Scientist: A tyrosine on a helix sits amid the arginine-rich site of our target, a DUF3263 domain-containing protein from Actinomycetes.

The target sequence is: MSSASRDQLSEQERAILRLEEQRFRYSGAKDRAIRDRTGLTPTAYYQVLNALLDRQASMAYRPLLVQRLRAMRGTRRRAVRPSPSLQPSPSQEN

Our first working design, an 80-residue minibinder, is: GKSEEEIGEEIEKFFDKNYEFIKEELKKAKNPEKTFIKLFEKMAVEFFRENGLDIEKDDFAFMIFMQMGLEVYDLVLEDQ

Backbone model:
Amino acid sequence: MSSASRDQLSEQERAILRLEEQRFRYSGAKDRAIRDRTGLTPTAYYQVLNALLDRQASMAYRPLLVQRLRAMRGTRRRAVRPSPSLQPSPSQEN
Amino acid sequence: GKSEEEIGEEIEKFFDKNYEFIKEELKKAKNPEKTFIKLFEKMAVEFFRENGLDIEKDDFAFMIFMQMGLEVYDLVLEDQ
Repeated sequence: MSSASRDQLSEQERAILRLEEQRFRYSGAKDRAIRDRTGLTPTAYYQVLNALLDRQASMAYRPLLVQRLRAMRGTRRRAVRPSPSLQPSPSQEN
Repeated sequence: GKSEEEIGEEIEKFFDKNYEFIKEELKKAKNPEKTFIKLFEKMAVEFFRENGLDIEKDDFAFMIFMQMGLEVYDLVLEDQ
């Protein structure tokens, strides 16, 4: 599967994205679903999910989900350093 | 430190406490998606500070916070 499809998602990666479309109000219930459906620990699951957000195959598979998650992830940079300017600068990092 | 289960419980409590506030803000918004993104940014800063977490370094906590926030956003939109 993975070697035959360079930019395609594995069954586990597709399962991760499908699971993200489901609602879980409690993290305990989601943790069980994560383990049952993906075989991953919650920590590993979220590491894989974060990497998936940068893959075009994920965007092709679930464009609205991936777009929303990317937008929300982008708030992290703004929360750490509010954007005082619209244009980036080479020495902006401190 | 805080376990993954403890972090998840605190995030859940945070969004339960703020659910009606988020709902009211999104009902007033001309663009609910843009408004939620701004609310989410402010709520993330507040939550991480209140819980002694580092928003830049605690990746696990941020990813869970982000996902529960999106779940709340979807619930609010359906509630409208």

How are replacements in the binder judged?

Colleague: All structures and effects on binding are computed with a model, not measured.

Scientist: Would M to N at position 63 be a gain or a loss for binding?

Colleague: A predicted loss. This helix 3 methionine rests against the target's Y46, L49 and N50. Asparagine cannot be placed reliably, but is probably too short and polar for that largely hydrophobic patch.

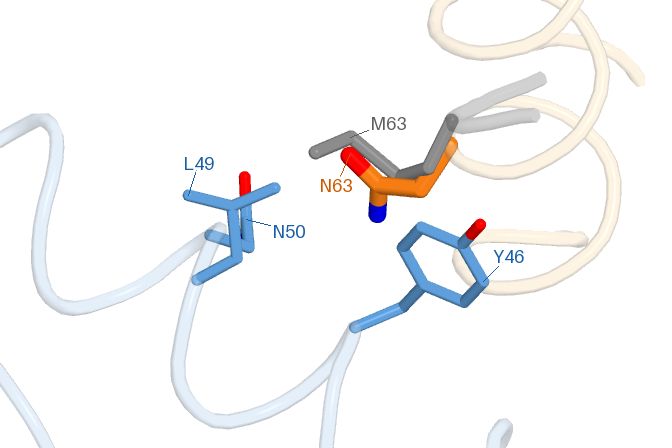
M to N at position 63 beside target Y46, L49 and N50, with the old side chain gray, the new one orange and target residues blue. These views use one predicted model apiece and draw its polar contacts as dashes; only those that persist from model to model count as bonds in the text.

Scientist: Does E to D at position 12 bring stronger binding?

Colleague: Yes, far stronger predicted binding, so it enters the working design. In helix 1, glutamate lies against target R25, whereas aspartate meets Y26 and hydrogen-bonds to S27's side chain and backbone. Binder G8 and D16 also gain hydrogen bonds to that target loop, suggesting that the shorter side chain lets it fit more snugly.

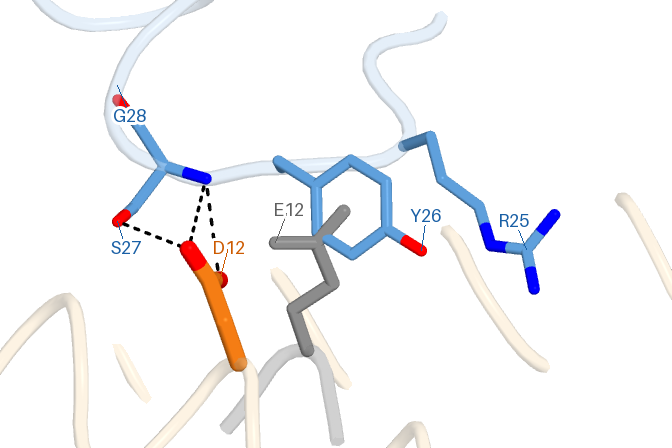
E to D at position 12, with target R25, Y26 and S27.

Scientist: Is I to A at position 64, with E to N at position 71, an upgrade?

Colleague: Yes, a large predicted upgrade, and both helix 3 replacements carry forward. Position 64 still touches target Y46, while 71 still touches R23 and F24 and hydrogen-bonds to F24's backbone. Binder Q67 gains a hydrogen bond to target Y46. Smaller side chains may relieve crowding, though neither can be credited alone.

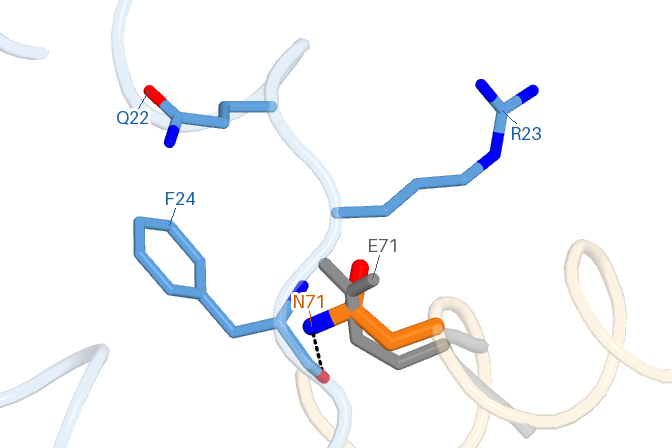
E to N at position 71, with target Q22, R23 and F24.

Scientist: What is the impact of F to M at position 40 plus Q to K at position 67?

Colleague: Predicted binding strength is essentially unaffected, so the working design stays. In helix 2, methionine keeps target M72 but loses T75. In helix 3, lysine trades hydrogen bonds with target K30 and Y46 for a salt bridge to E20, perhaps offset by K30's nearby positive charge.

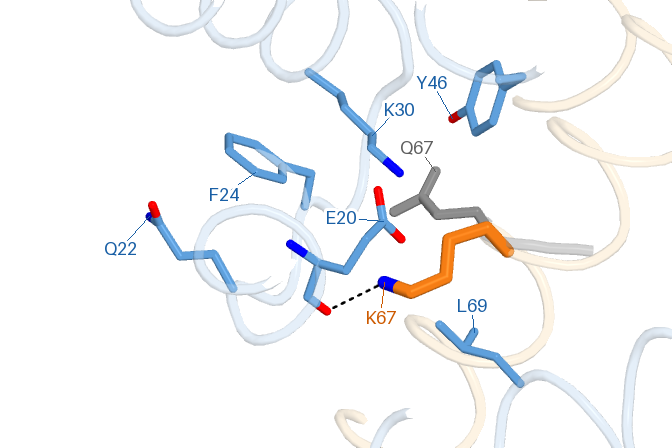
Q to K at position 67, with target E20, K30 and Y46.

Scientist: Does the variant with D to Y at position 74 gain or lose affinity?

Colleague: Neither; modelled affinity is about level, and aspartate stays. Its salt bridges from helix 3 to target R23 and R68 give way to tyrosine lying against both and hydrogen-bonding to R68. Binder E33 picks up a salt bridge to R68, which may compensate.

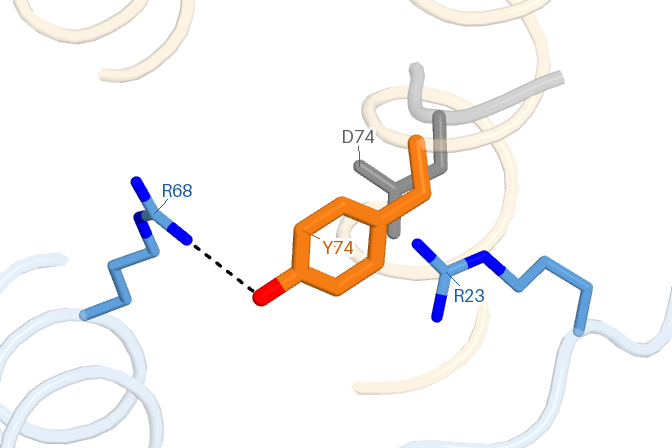
D to Y at position 74, with target R23 and R68.

Scientist: Would I to L at position 55, with F to L at position 60, be a gain or a loss?

Colleague: A loss, by the prediction. Loop position 55 keeps its hold on target R76 and V80 and adds A79. In helix 3, phenylalanine covers target P42, T43 and Y46, while leucine meets Y46 and Q47. Losing the broad ring is a plausible cause, but this round doesn't isolate it.

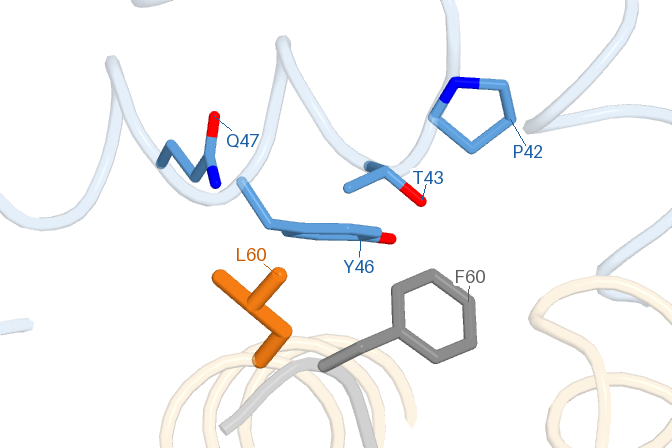
F to L at position 60, with target P42, T43, Y46 and Q47.

Scientist: Does L to V at position 70 strengthen binding?

Colleague: No; computed binding roughly matches the working design, which keeps leucine. This helix 3 position exchanges target L69 for R68 while retaining M72, so a smaller hydrophobic side chain seems tolerated.

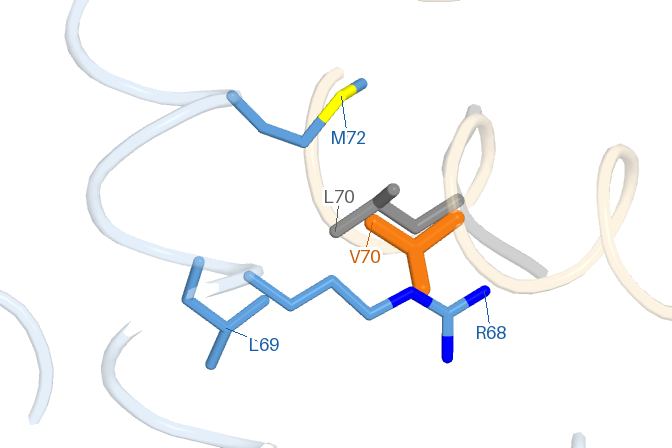
L to V at position 70, with target R68, L69 and M72.

Scientist: Is F to R at position 62 an upgrade?

Colleague: No, a steep predicted downgrade. The helix 3 phenylalanine lies against target R73 and R76. Arginine loses R73 and brings its positive charge close to R76, probably turning favorable packing into repulsion.

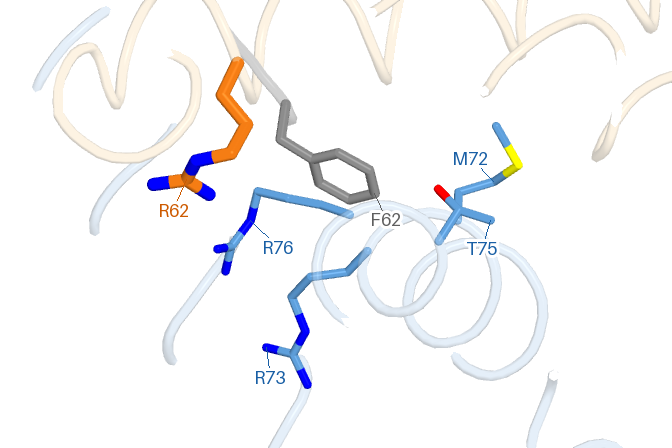
F to R at position 62, with target R73 and R76.

Scientist: How do E to I at position 4 and E to W at position 78 affect binding strength?

Colleague: It is predicted to decrease. In helix 1, isoleucine still touches target P42 but cannot make glutamate's hydrogen bonds to T43. In helix 3, tryptophan only grazes target R23, where glutamate forms a salt bridge. Either polar loss could be responsible.

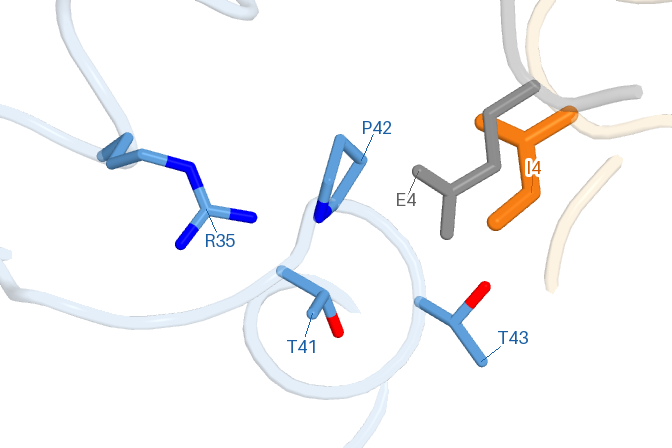
E to I at position 4, with target P42 and T43.

Scientist: With M to Y at position 68, is affinity gained or lost?

Colleague: Lost, in the model. This helix 3 methionine fits along target R25, Y26 and S27, whereas tyrosine meets S27 and K30. A rigid ring may follow that loop less well than a flexible chain.

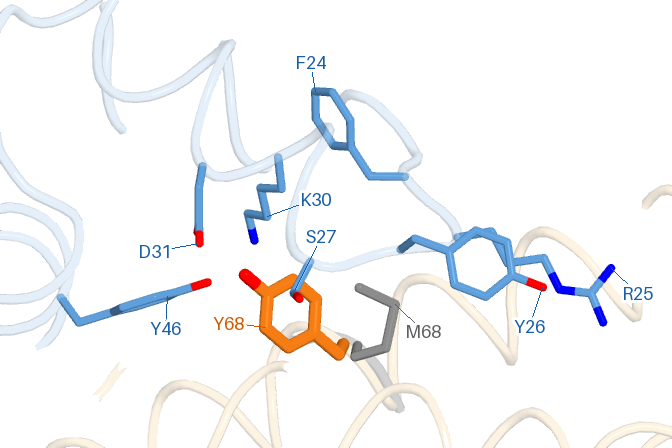
M to Y at position 68, with target R25, Y26, S27 and K30.

Scientist: Would F to E at position 62, with E to D at position 78, be a gain or a loss?

Colleague: A large predicted loss. Glutamate 62 forms salt bridges to target R76 and R77 but gives up the ring's packing against R73 and R76. Aspartate 78 keeps the salt bridge to target R23, with less contact. The effects aren't separated, but both charges tried at 62 accompany large losses, suggesting that the ring matters.

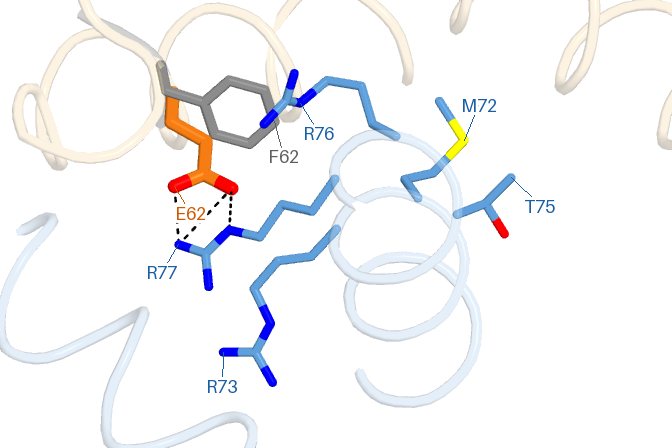
F to E at position 62, with target R73, R76 and R77.

Scientist: Does F to L at position 60, with M to Q at position 68, give stronger binding?

Colleague: No, predicted binding weakens sharply. Leucine again leaves target P42 and T43, and glutamine swaps methionine's packing along the target loop for a hydrogen bond to R25's backbone. Lost nonpolar contact at both places may add up.

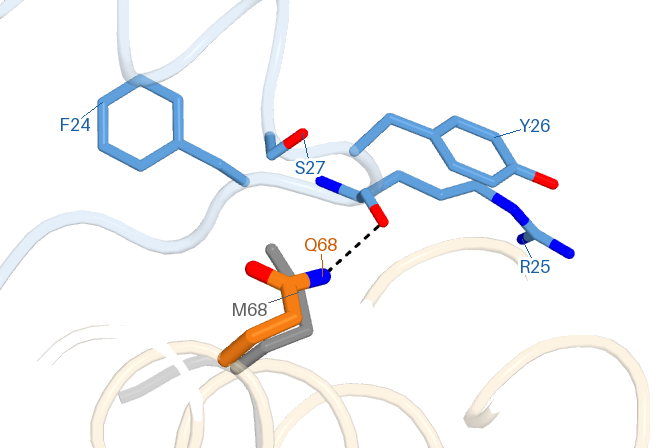
M to Q at position 68, with target R25, Y26 and S27.

Scientist: Is D to E at position 58 an upgrade?

Colleague: More of a sidegrade in the prediction, so it isn't kept. Either acid in this binder loop only brushes target R76, which probably explains the indifference.

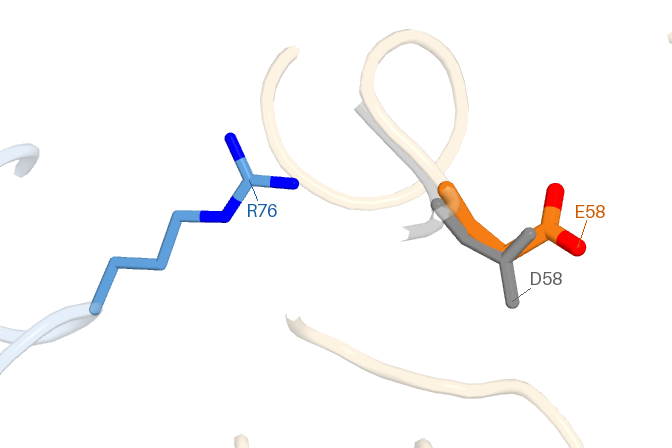
D to E at position 58, with target R76.

Scientist: What does F to Y at position 40 do to binding strength?

Colleague: It is expected to stay about the same, and phenylalanine remains. Both rings sit against target M72 and T75, and the added hydroxyl appears to offer little.

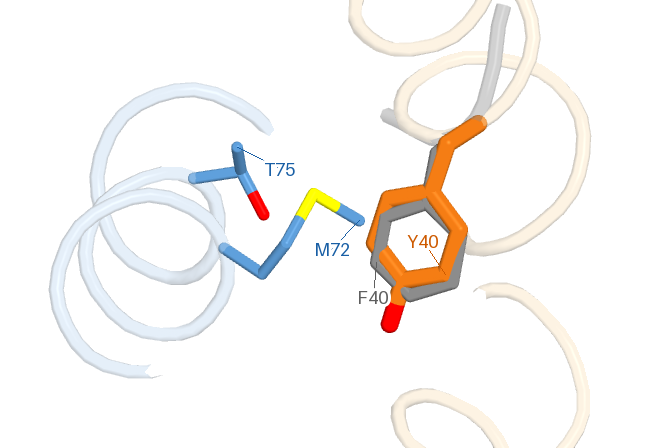
F to Y at position 40, with target M72 and T75.

Scientist: Does combining E to K at position 9 with Q to S at position 67 gain or lose affinity?

Colleague: It gains predicted affinity, and both join the working design. Position 9, in helix 1, hardly reaches target S27 either way. Serine keeps the hydrogen bond to target K30 and exchanges the one to Y46 for one to E20, while still touching Y46. A small hydroxyl may suit that oppositely charged pair, though the lysine could also contribute.

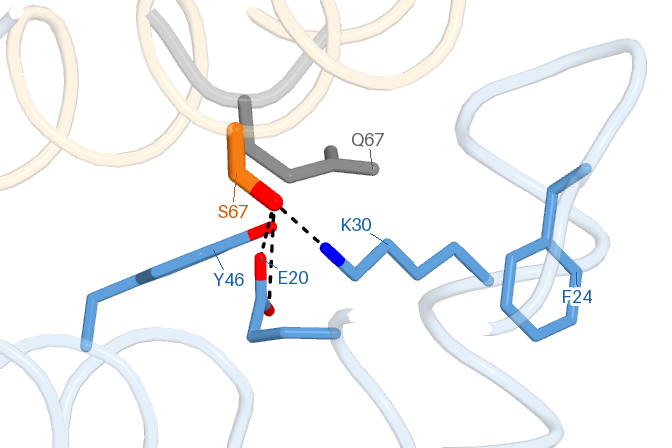
Q to S at position 67, with target E20, K30 and Y46.

Scientist: Would D to L at position 16, with D to A at position 59, be a gain or a loss?

Colleague: Neither, as modelled, so both aspartates stay. Helix 1 loses a salt bridge to target R25 and a hydrogen bond to Y26, and helix 3 loses a salt bridge to R76. The contacts don't explain why this costs so little.

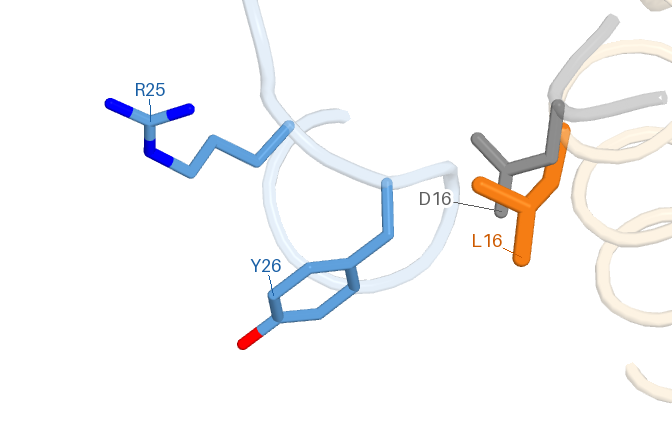
D to L at position 16, with target R25 and Y26.

Scientist: Which design comes out best overall?

Colleague: The one carrying K9, D12, A64, S67 and N71. Its interface is confidently modelled, and it is predicted to bind far better than the start.

Its sequence is: GKSEEEIGKEIDKFFDKNYEFIKEELKKAKNPEKTFIKLFEKMAVEFFRENGLDIEKDDFAFMAFMSMGLNVYDLVLEDQ

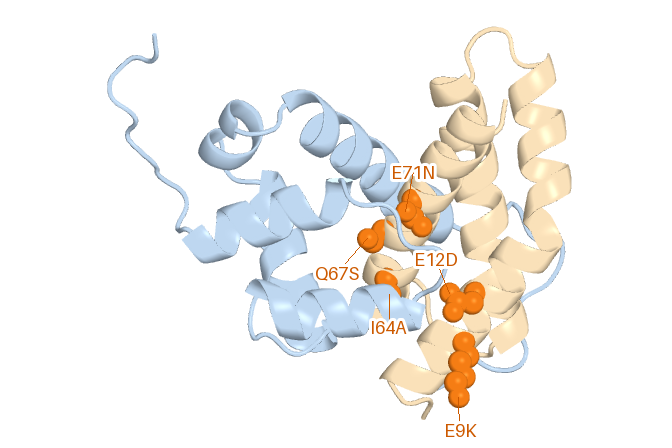
The final complex, with the target pale blue, the binder pale orange and side chains that differ from the start as orange spheres.

Scientist: So what does this target want from a binder?

Colleague: The predictions favor a hydrophobic face on helix 3: F60 over target P42, T43 and Y46, F62 against R73 and R76, M63 beside Y46 and L49, and flexible M68 along Y26 and S27. Around it they favor compact side chains, most clearly binder D12 hydrogen-bonding to target S27. Binder A64, S67 and N71 fit that pattern, though each comes from a paired replacement. Binder positions 40, 58, 70 and 74 tolerate the alternatives tried, as do 16 and 59 together.

On the binder, the predictions argue against charge at 62, asparagine at 63 and tyrosine at 68. From paired rounds, they also caution against leucine at 60, glutamine at 68, and making both E4 and E78 hydrophobic. For all this site's arginines, a salt bridge appears to be a poor substitute for a well-seated ring.